A proline at the end of an acidic loop marked the site where this nanobody met its target, a cyanophage baseplate Pam3 plug gp18 domain-containing protein from Lactobacillaceae.

Target sequence, possibly one domain of the protein: MPVRPYIDFDVDDLPETFEQDLDGTTYLISLTYNDEGDFFVFTLMEDDETPIVSEKLILNQPLFQELPPDERLPTTPLVPMDESGQAKRVSIDNFMDTVFLCEDVLPNDGTDIGELPIDGDWTGGLDG

Starting nanobody: EVQLVESGGGVVQPGGSLRLSCAASGFNFRILARYWYRQAAGIERELIASITLRGRTKYVDSVKGRFTISRDNSENTMYLQMNSLRAEDTGLYYCAAVILVETPDDGYLELYWGQGTLVTVSS

Computed backbone of the complex, before any changes:
Amino acid sequence: MPVRPYIDFDVDDLPETFEQDLDGTTYLISLTYNDEGDFFVFTLMEDDETPIVSEKLILNQPLFQELPPDERLPTTPLVPMDESGQAKRVSIDNFMDTVFLCEDVLPNDGTDIGELPIDGDWTGGLDG
Amino acid sequence: EVQLVESGGGVVQPGGSLRLSCAASGFNFRILARYWYRQAAGIERELIASITLRGRTKYVDSVKGRFTISRDNSENTMYLQMNSLRAEDTGLYYCAAVILVETPDDGYLELYWGQGTLVTVSS
Repeated sequence: MPVRPYIDFDVDDLPETFEQDLDGTTYLISLTYNDEGDFFVFTLMEDDETPIVSEKLILNQPLFQELPPDERLPTTPLVPMDESGQAKRVSIDNFMDTVFLCEDVLPNDGTDIGELPIDGDWTGGLDG
Repeated sequence: EVQLVESGGGVVQPGGSLRLSCAASGFNFRILARYWYRQAAGIERELIASITLRGRTKYVDSVKGRFTISRDNSENTMYLQMNSLRAEDTGLYYCAAVILVETPDDGYLELYWGQGTLVTVSS
């Protein structure tokens, strides 16, 4: 189990769309798997199914960072993170086993990792 | 590359009906939201109807009750049924879609537009 809060889902159920509360706002998340390239795509939608953004999951790369400011986006970024220390990328072989899509906050046990939030001053423009 | 192609436009008398179609074709894509827009001469293009992946519909007030958006998921096609047509409905009708495009290296959202189909309502 990761020490950080993470998006909980079953990889065997993809493609899947499910509700997720992020920063007090309910979103719809769609996760899909691209078997040709062995990668995952995260799609964020408003709770009325209005699409906001899709991004490929890249290890240690926060979602939503390369986008223009959008008040609909969550303020806490989501980051694929590896608990094993050995992964080189997010793949079907490690996602939801040793690699998790985590909220970029303090770990659940309160351990401070000594890094600032990746998105800096972003306050979120959630539209829920 | 993904393409949207409208059909079904034409000339119709006031009070008549038309059904527009919009077919999507291409490789490795998923339609997340579908829209109909229209543009009358000298006026900005306006959104008139939308339908989401789960089938939630929205309409602008001027067409509510007269127009119905629908889709056929098995054929990547959407429709606009237009009833009780009026002269002010005359214009160029465009379909649009937000599409998840997947390549071997990436996945991203894009907004695609059709070329438009002309609807003329005249006596």

Every structure here, and every gain, loss or lack of change in binding, was estimated by computation rather than measured. Residues are numbered sequentially along each chain, not by an antibody scheme.

All three of the nanobody's binding loops took part at the start. Leu32 and Ala33 of CDR1 and Val98 of CDR3 gathered around that proline, target Pro51. CDR2 faced target Asp48 and Glu49, while CDR3 reached across the neighbouring strands. Each step made one replacement in the template, meaning the best design so far.

The first step, T52G in CDR2, made predicted binding much weaker. Binder Thr52 had rested against target Glu49 and hydrogen-bonded to it, whereas the glycine variant could not be placed reliably on the target. Losing the hydroxyl and loosening the backbone may have left the loop poorly anchored in this design.

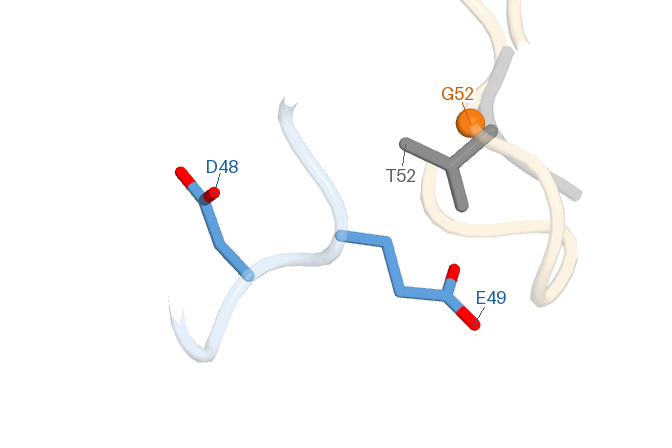
T52G is laid onto the earlier design's pose near target Asp48 and Glu49, with the old side chain in gray, the new residue in orange and target residues in blue. Dashes in these pictures mark polar contacts in a single prediction; only those that persist from model to model count as bonds in the text.

With V98D in CDR3, the nanobody was predicted to bind better, and this variant became the template. Asp98 lay against target Pro51 just as valine had, while binder Glu102 lost its hydrogen bond to target Thr32. These contacts did not explain the gain.

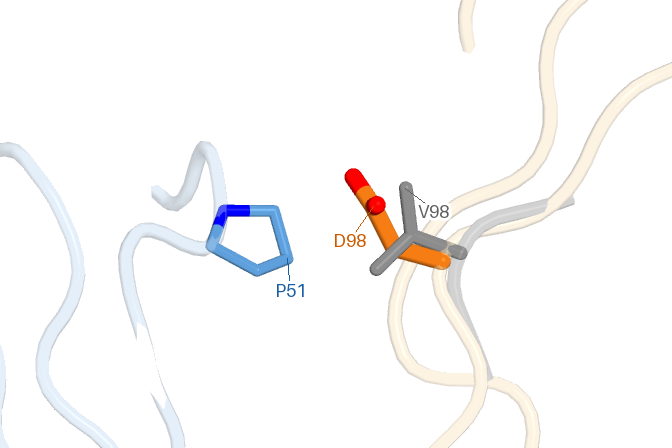
V98D is shown beside target Pro51.

D106Y, further along CDR3, gave much weaker predicted binding. Asp106 had only grazed target Phe39 and Lys56, yet with tyrosine no dependable arrangement of the complex emerged. A small, negative side chain may have suited the space near the positive lysine better than a bulky neutral ring.

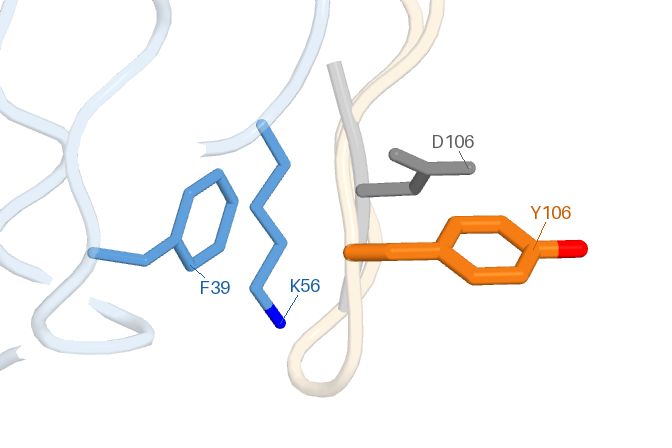
D106Y is shown with target Phe39 and Lys56.

R54Q in CDR2 left predicted binding about the same, and the template kept its arginine. Glutamine still leaned on target Glu49 but could not form the salt bridge that Arg54 had made. That charge pair apparently added little, as often happens when water competes for both partners.

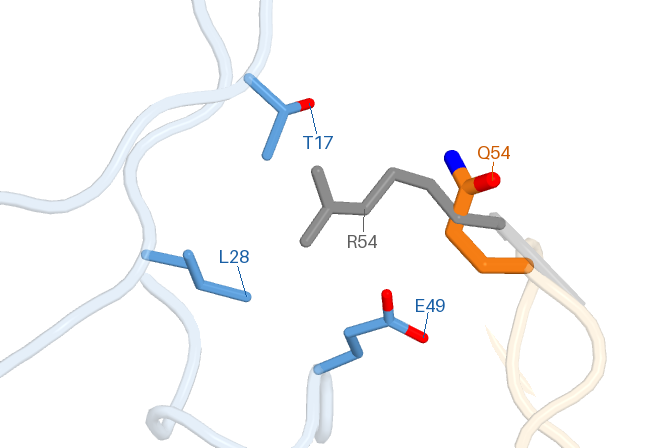
R54Q appears with target Thr17, Leu28 and Glu49.

The CDR3 variant Y108N was predicted to bind much worse. Tyr108 had brushed target Ser54, asparagine made no lasting contact, and binder Leu109 lost its contact with target Pro51. So large a penalty for so light a touch suggested that the ring helped support the shape of CDR3.

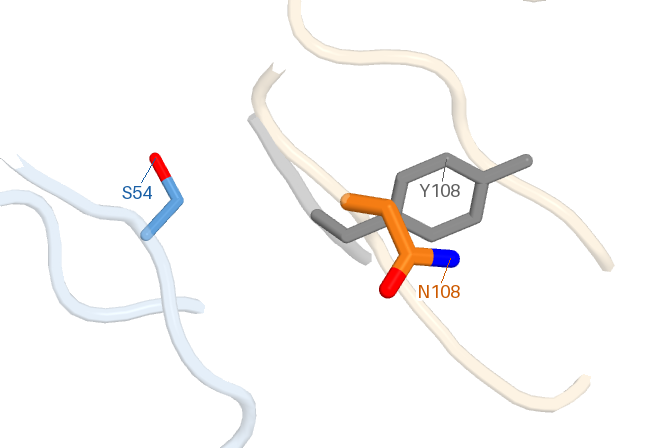
Y108N is shown near target Ser54.

Predicted binding was much weaker after T103K, also in CDR3. Threonine and lysine both made a backbone hydrogen bond with target Asn34, so the contacts offered no explanation. The branched threonine may have favored a loop shape that the long, charged lysine did not.

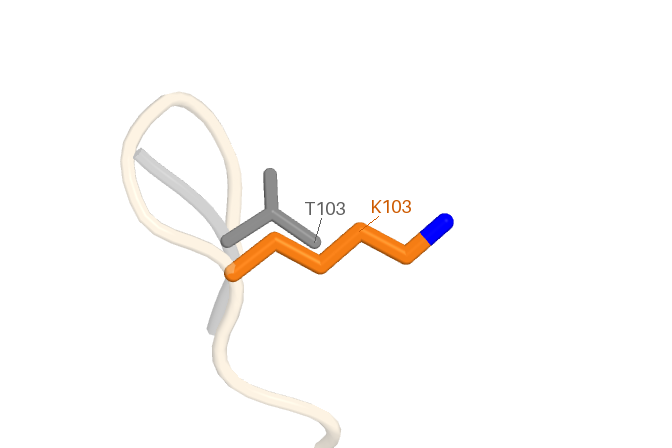
T103K is shown with no target residue close enough to draw.

Y108L returned to binder position 108 and made predicted binding much weaker. Like asparagine, leucine gave up the light contact with target Ser54 and found no steady substitute. Since neither a polar nor a hydrophobic side chain could stand in, the tyrosine's flat ring, its hydroxyl or both probably mattered.

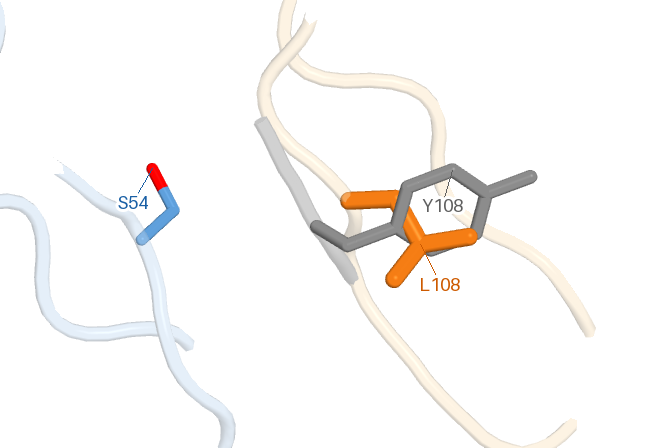
Y108L is shown near target Ser54.

With D106Q, the nanobody was predicted to bind much worse. Glutamine skimmed target Asn34 and Phe39, where aspartate had skimmed Phe39 and Lys56. Glutamine and tyrosine are both neutral and larger than aspartate, so either lost charge or added size could have been responsible.

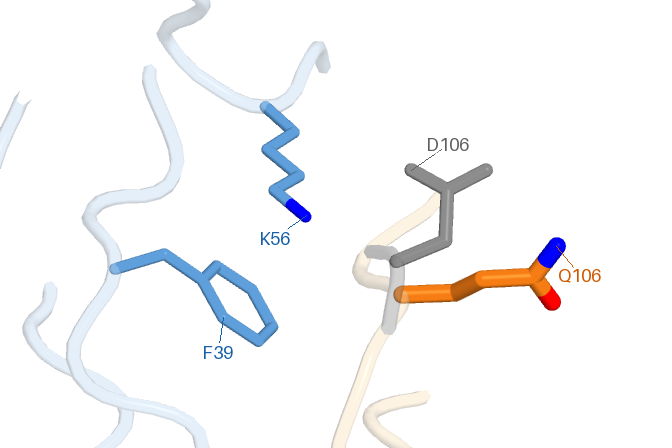
D106Q appears with target Phe39 and Lys56.

R30I in CDR1 made no appreciable difference to predicted binding and was not carried forward. The faint contact of binder Arg30 with target Thr32 disappeared, and isoleucine found no steady partner. Binder Glu102 regained its hydrogen bond to that threonine, perhaps offsetting a small loss.

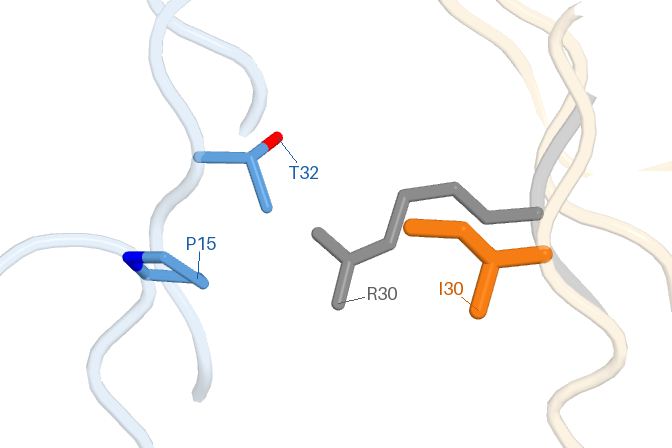
R30I is shown with target Pro15 and Thr32.

A33V, also in CDR1, led to much weaker predicted binding. Valine still sat against target Pro51, but the nanobody shifted and its Leu109 came away from target Ser54. The likely cause was crowding: where alanine already fits closely, two extra methyl groups can push the partners out of register.

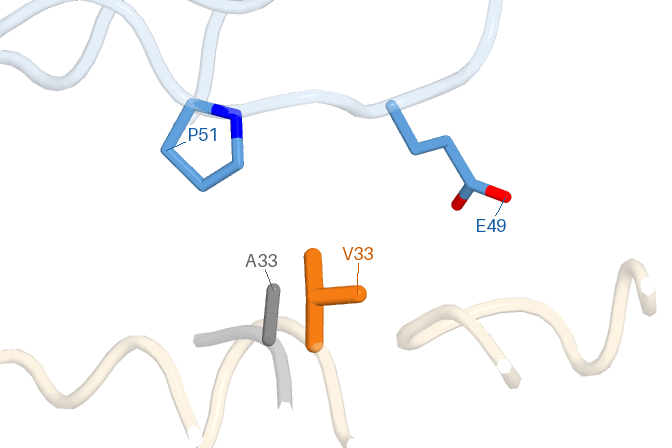
A33V is shown beside target Glu49 and Pro51.

Predicted binding was essentially unchanged by G55F in CDR2, so the template retained glycine. Neither residue held a steady contact with the target, although binder Arg54 gained a backbone hydrogen bond with target Glu49. The added ring presumably had no target surface to bury itself against.

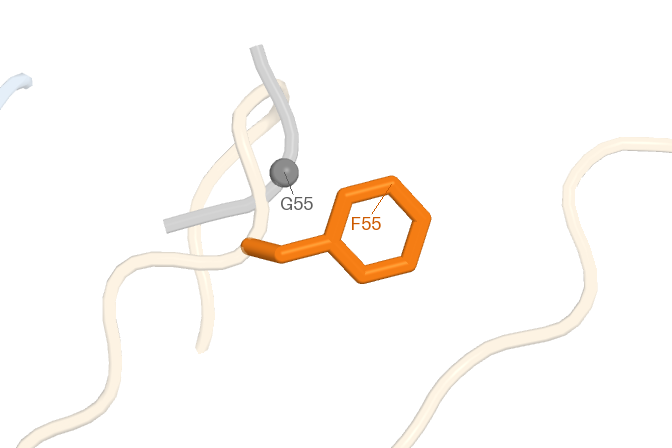
G55F is shown with no target residue near enough to include.

T52G, tried again on the template carrying Asp98, made predicted binding stronger and was adopted. Glycine gave up the threonine's hydrogen bond and kept only a glancing contact with target Glu49. In exchange, binder Leu53 and Arg54 gained backbone hydrogen bonds with that glutamate, and Leu53 settled against target Met45. Removing the side chain may have let CDR2 approach more closely.

The same replacement had been predicted to bind much worse with Val98, the only sequence difference between the two backgrounds. Its effect therefore seemed to depend on binder position 98, though the contacts did not show how.

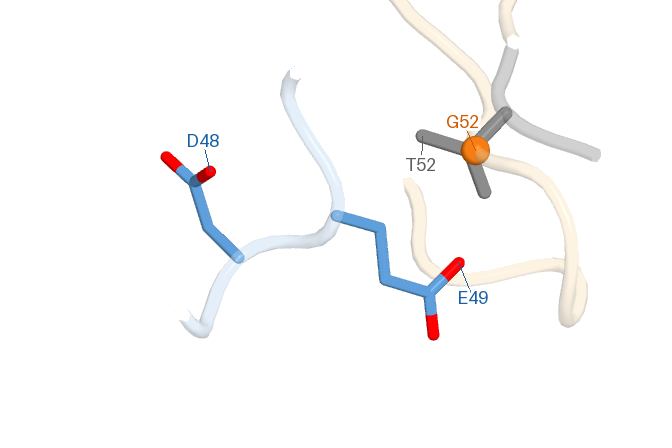
T52G appears with target Asp48 and Glu49.

D106Y, repeated on this template, was predicted to bind worse. This time tyrosine kept the aspartate's marginal contacts with target Phe39 and Lys56, so no lost contact accounted for the drop. The result again fitted a preference for a small, acidic residue.

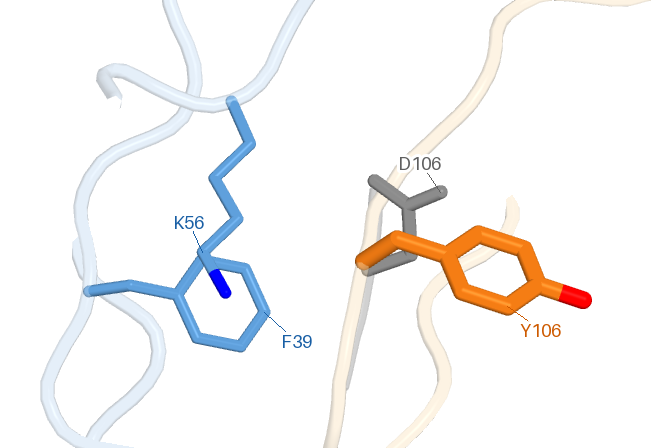
D106Y is shown beside target Phe39 and Lys56.

R30E in CDR1 made predicted binding much weaker. Arg30 had lightly touched target Pro15 and Thr32, and the glutamate variant had no trustworthy placement on the target. Because neutral isoleucine had been tolerated on an earlier template, adding a negative charge near this acidic target was a likelier cause than losing the arginine.

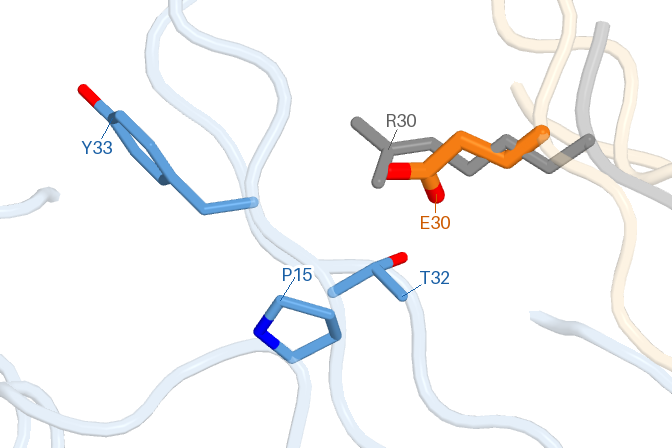
R30E is shown with target Pro15, Thr32 and Tyr33.

E102L in CDR3 gave stronger predicted binding and entered the template. Glu102 had been only loosely in touch with target Thr32 and Asn34, whereas leucine nestled against Asn34. Binder Arg30 also came to rest on target Pro15 and hydrogen-bonded to target Ser30 and Thr32. Leucine may have covered this uncharged patch without the cost of stripping water from a carboxylate, and removing the charge may have freed Arg30 to engage the target.

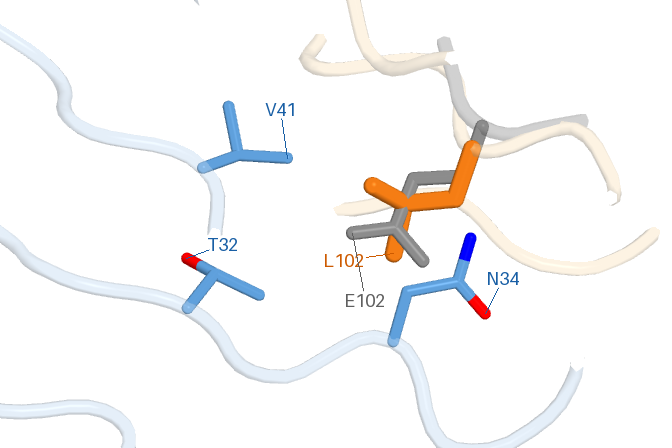
E102L appears with target Thr32, Asn34 and Val41.

The best design overall was V98D+T52G+E102L. It was predicted to bind much better than the starting nanobody, and its interface was modelled with confidence.

Final nanobody: EVQLVESGGGVVQPGGSLRLSCAASGFNFRILARYWYRQAAGIERELIASIGLRGRTKYVDSVKGRFTISRDNSENTMYLQMNSLRAEDTGLYYCAADILVLTPDDGYLELYWGQGTLVTVSS

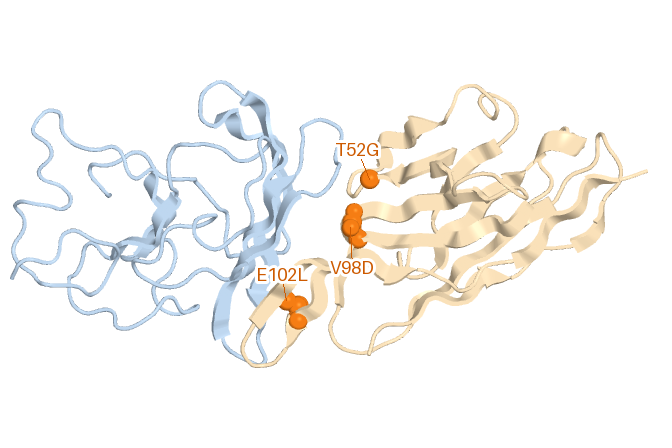
The whole final complex is shown with the target in pale blue, the binder in pale orange and the replacements V98D+T52G+E102L as orange spheres.

Taken together, the predictions favored a close fit around target Pro51, supplied by binder Ala33, Asp98 and Leu109, with alanine and aspartate each preferred to valine. At the acidic loop, they favored backbone hydrogen bonds between binder residues 53 to 56 and target Glu49, alongside a salt bridge from binder Lys58 to target Asp48. Glycine at binder position 52 helped only in the presence of Asp98.

On the strands, the favored design placed hydrophobic Leu32, Leu53, Leu100 and Leu102 against the target, with Arg30 providing hydrogen bonds. Its CDR3 was further held by backbone hydrogen bonds from Thr103 to target Asn34 and from Asp105 to target Lys56. The changes to avoid in the binder, by these predictions, were extra bulk at position 33, a negative charge at 30, lysine at 103, and the loss of the small, acidic Asp106 or the aromatic Tyr108, however lightly those two touched the target.